Q: The target is subtilisin inhibitor 1 from Solanoideae: MESEKCQCSQYQQYKYNEKSPKTWPELVGLLGDEAAKVIQAEIPNLQIIQIIHPPWALTQDLRDSRVRILVDRFNRVSMPPSIG

The starting design is a 69-residue minibinder: NHHSNLSPEEKKRIVKRLEKILDKLYAIMEILKMMDKKEPSEEIMRMMMMVASMILEVNMMIEYVENDA

Predicted starting complex, target first:
Amino acid sequence: MESEKCQCSQYQQYKYNEKSPKTWPELVGLLGDEAAKVIQAEIPNLQIIQIIHPPWALTQDLRDSRVRILVDRFNRVSMPPSIG
Amino acid sequence: NHHSNLSPEEKKRIVKRLEKILDKLYAIMEILKMMDKKEPSEEIMRMMMMVASMILEVNMMIEYVENDA
Repeated sequence: MESEKCQCSQYQQYKYNEKSPKTWPELVGLLGDEAAKVIQAEIPNLQIIQIIHPPWALTQDLRDSRVRILVDRFNRVSMPPSIG
Repeated sequence: NHHSNLSPEEKKRIVKRLEKILDKLYAIMEILKMMDKKEPSEEIMRMMMMVASMILEVNMMIEYVENDA
């Protein structure tokens, strides 16, 4: 019963997760630059990685190929980064 | 209810206390990460998510106090 259909489902599952955008809670507390390197290594085709310092004035748009990394005044990741 | 009655020095004192709380939350996160690396579990992941949520809230409290928002 495990056919090409099953493999296609696996690829679709990891490639597109509409209900649960990828997040990185484990990166909270790292320096922003360190977190960016981890994310870029996990998603080599990621188009935009932004490190955002306070005040966190974010546009309301959502982009599938962007990760915004919010850091506190000490450059520590302050919330889990996420695709969007 | 605004924080307009707080002096600049009172605001700085509050922010410093919040920053100390924030440091402790990051320290707890490091402990949870170490525990997760040694013995991964869904319970540890849930605790990490809870601590991350608290870090977010404290950072927002700092911004609120500093910006009179």

Where do they meet?

A: Two binder helices lie across a site made largely of loops, including target residues P25 to L30, W56, and much of D72 to P80. All structures and binding outcomes here are computed, with no experiment behind them.

Q: Suppose M29→N goes into the binder's first helix. What happens to binding?

A: Little change is predicted. Methionine rests against target V28, and asparagine keeps that contact while adding a hydrogen bond to its backbone. Binder Y26 also gains a bond to target S78, and binder L56 meets target W56. These additions bring no clear advantage, so the starting design remains the parent, the one on which new mutants are built.

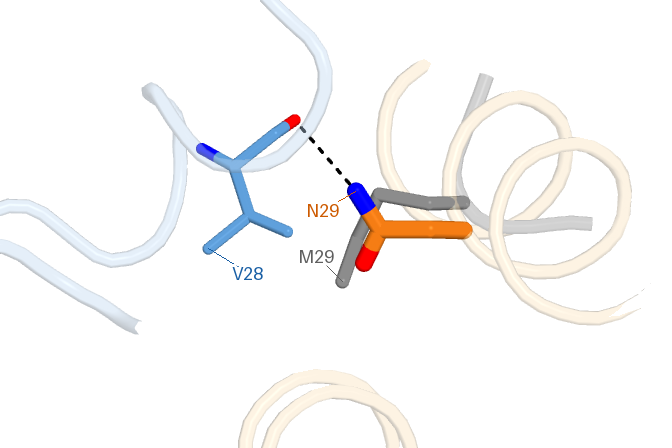
M29→N beside target V28, with the old side chain gray, the new one orange and the target blue. These views use one predicted model apiece and draw its polar contacts as dashes; the text counts only contacts that most of the models share.

Q: Does D23→F make the binder less effective?

A: Yes, predicted binding is weaker. D23, on the first helix, forms a salt bridge with target R76. Phenylalanine has no charge to pair with arginine, which may be why the mutant has no dependable pose. D23 stays.

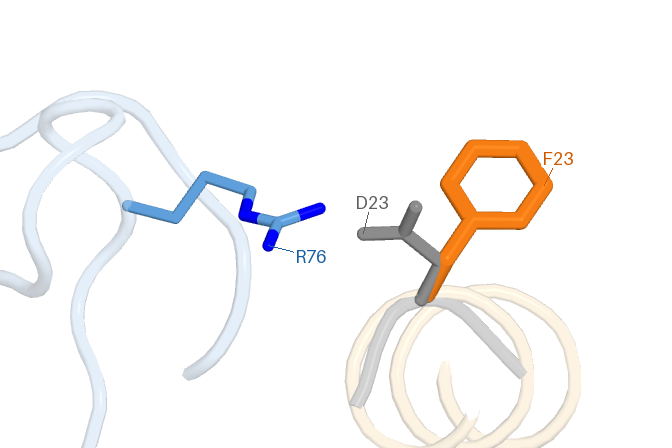
D23→F laid onto the parent's pose, with target R76.

Q: True or false: with D36→N, the binder no longer binds as well as the parent.

A: False; it is predicted to bind better. Neither side chain at this first-helix position touches the target steadily. Binder Y26 gains packing against target D72, but the contacts do not explain how removing the charge helps. This mutant becomes the parent.

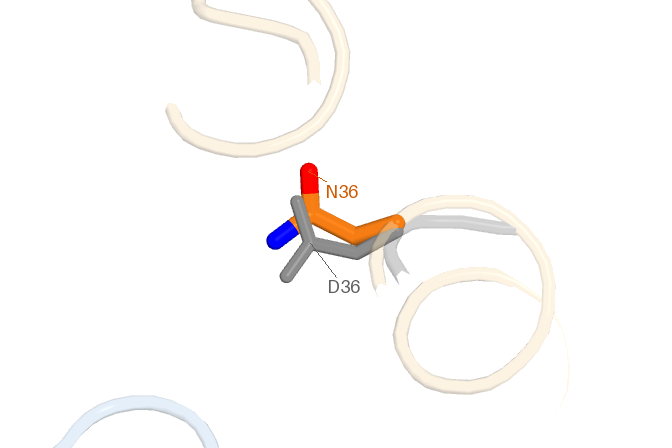
D36→N, with the old binder laid onto the new pose and no target residue near enough to draw.

Q: Does I55→S give the target a stronger partner than the parent?

A: No, a far weaker one in the prediction. I55, on the second helix, lies against target S78, and with serine the binder cannot be placed reliably. A small polar side chain probably fails to cover the surface that isoleucine fills. I55 is kept.

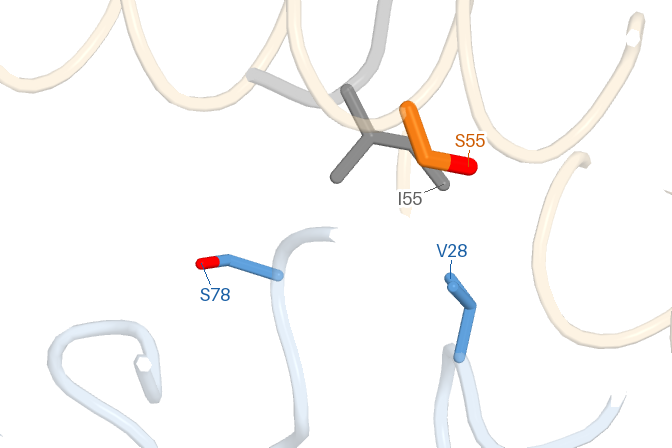
I55→S with target V28 and S78.

Q: Should I expect K33→R/M49→V to boost binding?

A: No, a decline is predicted. On the first helix, arginine preserves lysine's hydrogen bonds to the backbone of target E26 and V28, but leans on target L30 instead of E26. On the second, methionine spans target P25 and P80, while the shorter valine reaches only P25. Binder M48 also loses target P25, and binder A52 gains target V28. Thinner cover over the prolines may matter, but neither change is isolated. Both are dropped.

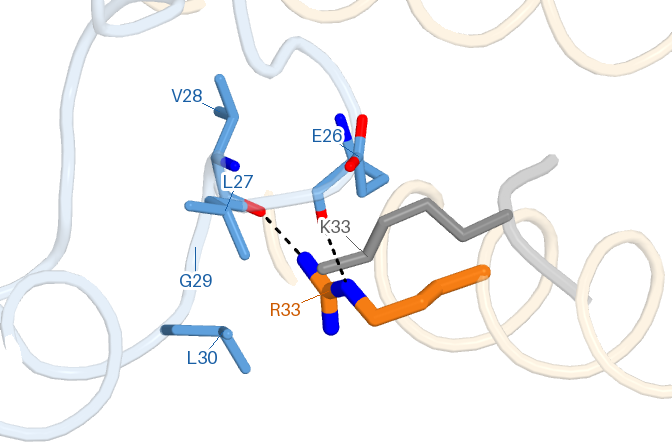
K33→R with target residues E26 through L30.

Q: Would the L56→Q mutant bind more weakly than the parent, or more strongly?

A: More strongly, by prediction. In the parent, this second-helix leucine only grazes target W56 and S78. Glutamine hydrogen-bonds to target S78 and settles against M79, while binder E66 gains packing on target R73. An amide seems to suit the neighbouring serine, offering a bond that leucine's side chain cannot make. Q56 joins N36 in the parent.

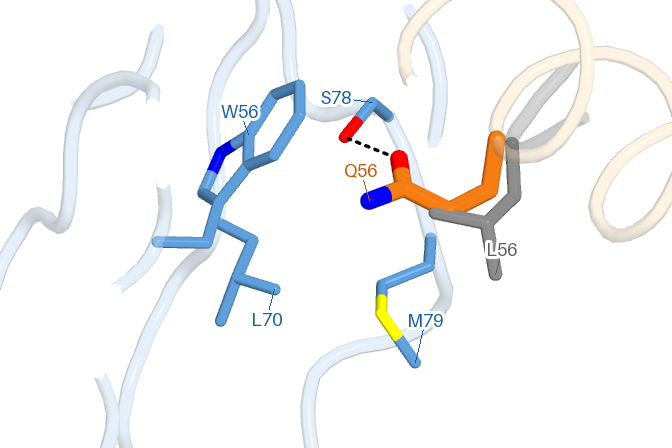
L56→Q among target W56, L70, S78 and M79.

Q: Suppose the binder carries K33→Y/Q56→H. What happens?

A: Predicted binding falls sharply, and no trustworthy pose emerges. In the parent, K33 bonds to the backbone of target E26 and V28, and Q56 to target S78. Rigid rings may be unable to reproduce the bonds of these flexible side chains, though the blame cannot be divided. The parent stands.

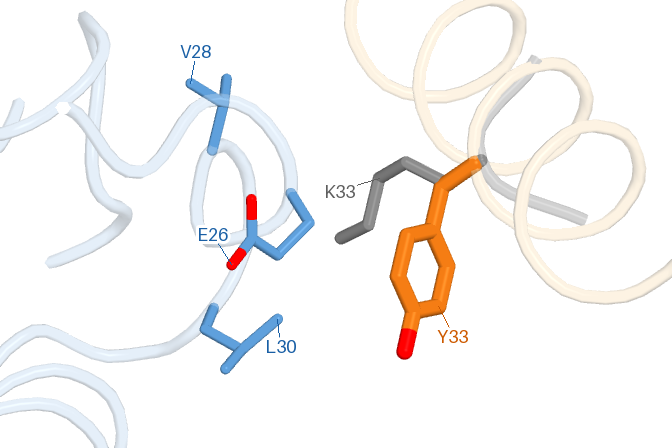
K33→Y laid onto the parent's pose, with target E26, V28 and L30.

Q: Does M29→N make the present parent less effective?

A: Yes, it is modelled as less effective. Asparagine again bonds to the backbone of target V28, but now gives up methionine's packing against that valine. The earlier, neutral mutant keeps the packing, which suggests that the hydrogen bond alone is an inadequate substitute. M29 stays.

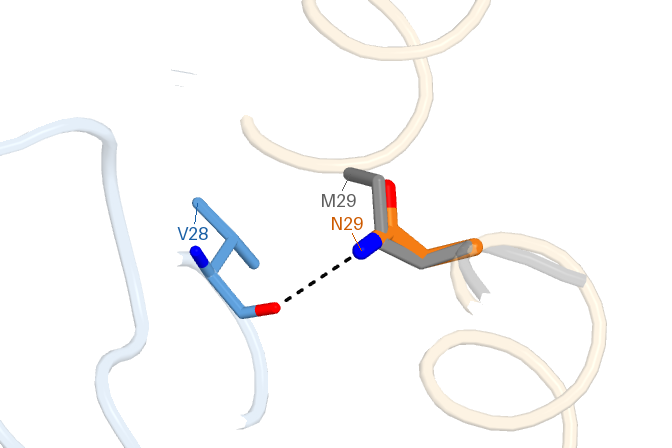
M29→N next to target V28.

Q: True or false: with E19→L/K33→L, the binder falls short of the parent.

A: True, and by a wide predicted margin. E19, on the first helix, pairs with the charge of target R73 and touches F74, while K33 bonds to the target backbone at the other end of the site. Leucine can supply neither polar interaction, and the mutant's placement is uncertain. Either loss could be responsible, and neither change is kept.

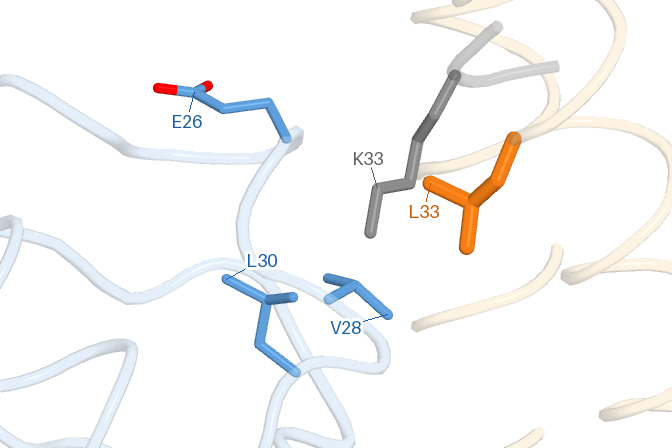
K33→L with target E26, V28 and L30.

Q: Does Y26→F give the target a stronger partner?

A: No, a weaker one is predicted. This first-helix tyrosine nestles against target V28, G29, D72 and R76, and hydrogen-bonds to D72 and the backbone of V77. Phenylalanine retains most of the packing but loses both bonds and the D72 contact. The hydroxyl appears to tie the ring into the target's loop, and Y26 remains.

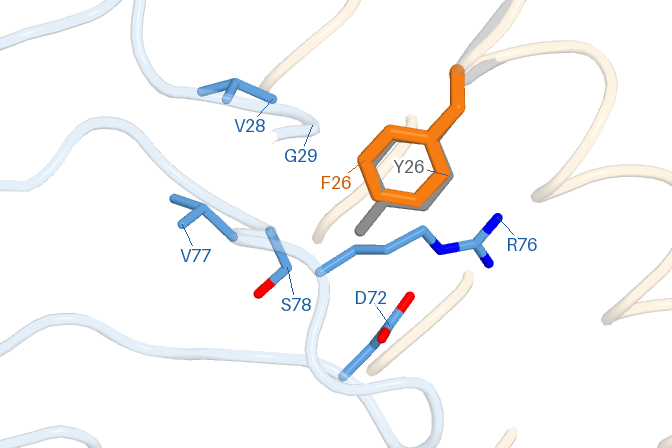
Y26→F among target V28, G29, D72, R76, V77 and S78.

Q: Should I expect a boost from Y26→E/Q56→W?

A: No, expect a steep decline in computed binding. There is no reliable pose, so explanations are tentative. Glutamate removes the ring that lies on target V28 and G29 and may bring a negative charge near target D72. Tryptophan replaces the amide bonded to target S78 with something much bulkier. Their effects cannot be separated, and both are discarded.

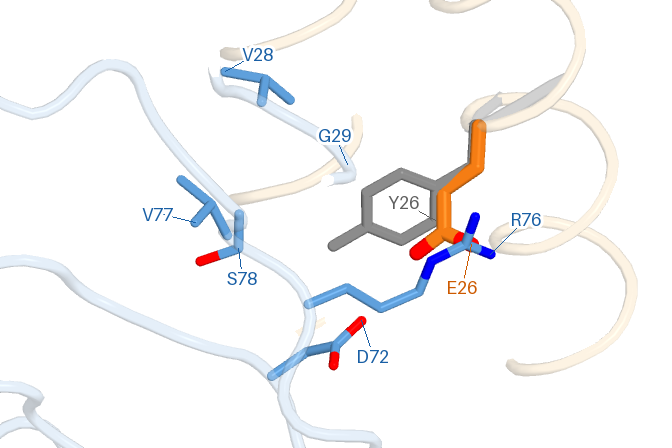
Y26→E laid onto the parent's pose, with target V28, G29, D72 and R76 to S78.

Q: Would M34→K/K38→E bind more weakly or more strongly?

A: More strongly, according to the prediction. Neither first-helix position has a lasting target contact before or after, so the interface offers no explanation. Lysine and glutamate four residues apart can pair and steady a helix, but that is conjecture here. Both changes pass into the parent.

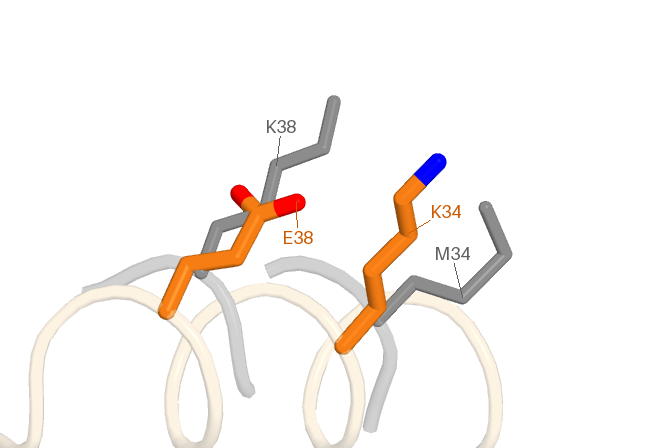
M34→K/K38→E, with no target residue near enough to draw.

Q: Suppose Y26→N is introduced. What happens to binding?

A: It is predicted to weaken greatly, leaving no well-defined pose. Asparagine can form hydrogen bonds, but is probably too short to reach target D72 and V77 as tyrosine does, and it has no ring to lay over target V28 and G29. The milder loss with phenylalanine suggests that ring and hydroxyl both contribute. The parent is unchanged.

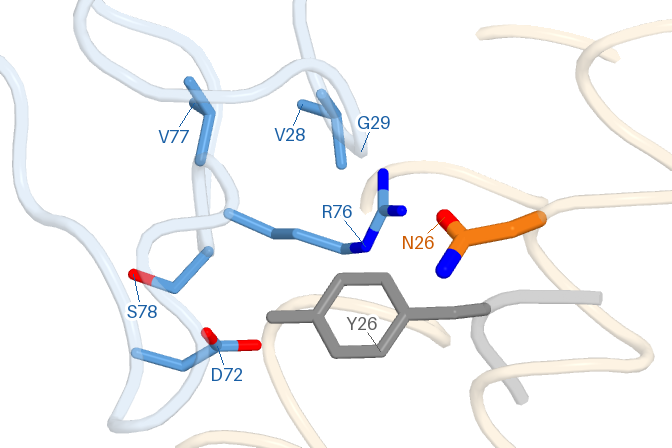
Y26→N with target V28, G29, D72 and R76 to S78.

Q: Does K33→Y/E63→D render the binder less effective?

A: Yes, far less in the prediction, and its position on the target is unresolved. Tyrosine replaces the lysine bonded to the backbone of target E26 and V28. Aspartate shortens a second-helix side chain that rests on target P54 and W56. Both mutants containing Y33 fare very poorly, which casts suspicion on it, but each has a second change. Neither change is carried forward.

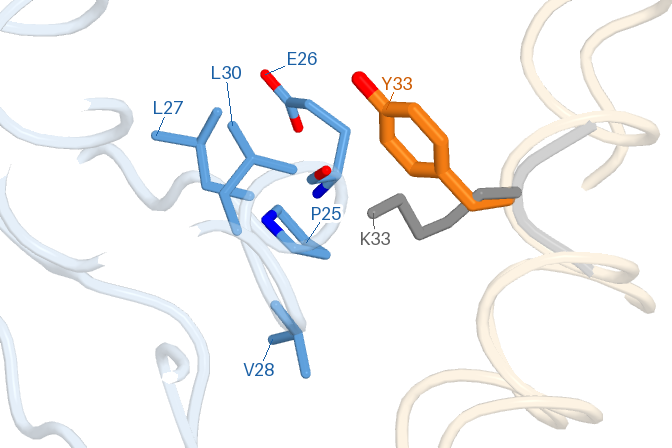
K33→Y laid onto the parent's pose, with target P25 to V28 and L30.

Q: True or false: with K37→Q/N59→D, the binder no longer matches the parent.

A: True; modelled binding is much weaker. Position 37, on the first helix, has no steady target contact either way. On the second, aspartate keeps asparagine's contact with target W56 but also presses against the negatively charged target D72. Binder E66 loses its packing on target R73 too. Repulsion between the aspartates is a plausible cause, though K37→Q cannot be cleared. The parent stays.

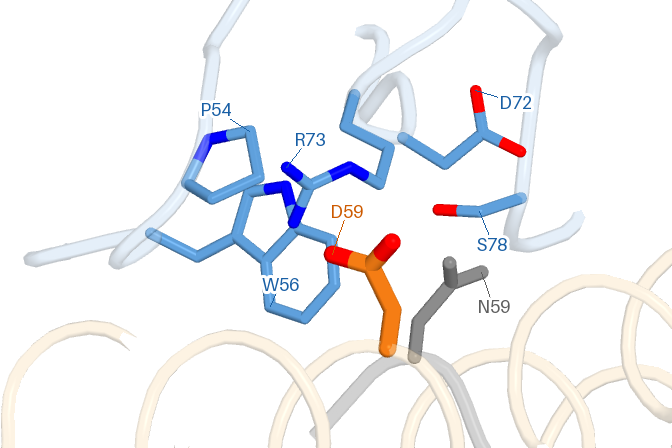
N59→D among target P54, W56, D72, R73 and S78.

Q: Would A52→Q bind more weakly than the parent, or more strongly?

A: Far more weakly, the prediction says. This second-helix alanine sits against target P80, and the glutamine mutant finds no convincing pose. There is probably room for a methyl group and little more, so A52 is retained.

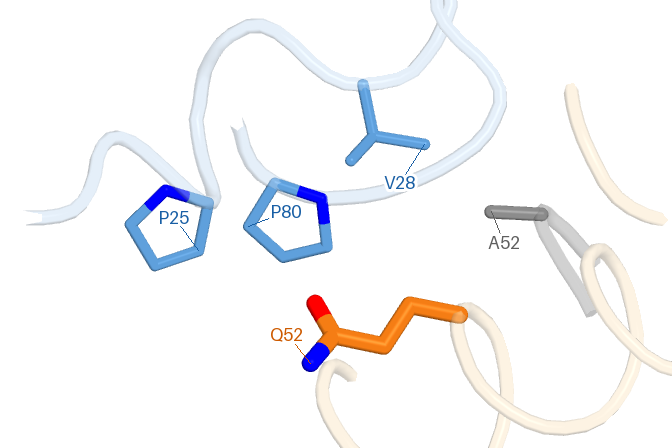
A52→Q with target P25, V28 and P80.

Q: Which design comes out best overall?

A: The one carrying M34→K/D36→N/K38→E/L56→Q. It is predicted to bind far better than the start, with a confidently modelled interface. Its sequence is: NHHSNLSPEEKKRIVKRLEKILDKLYAIMEILKKMNKEEPSEEIMRMMMMVASMIQEVNMMIEYVENDA

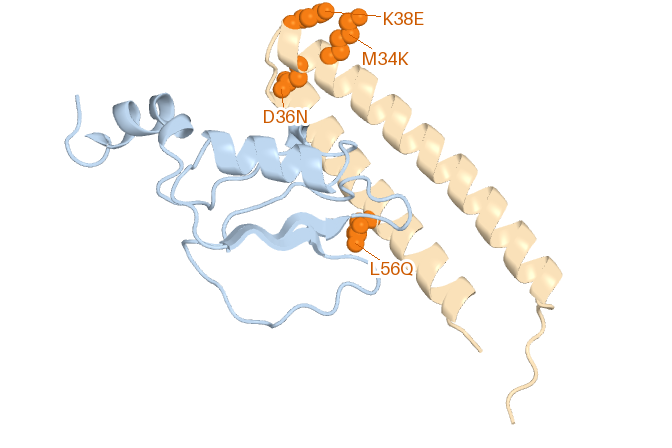
The final complex, with the target pale blue, the binder pale orange and the side chains that differ from the start as orange spheres.

Q: What does this target want from a binder?

A: On the binder's first helix, the predictions favor tyrosine at 26, with its ring against target V28 and G29 and its hydroxyl bonded to D72 and V77. They also favor an acid at 23 for target R76 and packing from position 29 onto target V28. Binder E19 pairs with target R73 and binder K33 bonds to the target backbone, though the evidence for both comes only from double mutants.

On the second helix, they favor hydrophobic bulk at 55 and glutamine at 56, both meeting target S78, and a small residue at 52 against target P80. The best design also covers target P25 with methionines and carries K34, N36 and E38, which make no steady target contact.

The predictions argue against removing the ring or hydroxyl at binder position 26, putting a small polar residue at 55, or enlarging 52. Less certainly, they argue against replacing K33 or placing a negative charge at 59, beside target D72.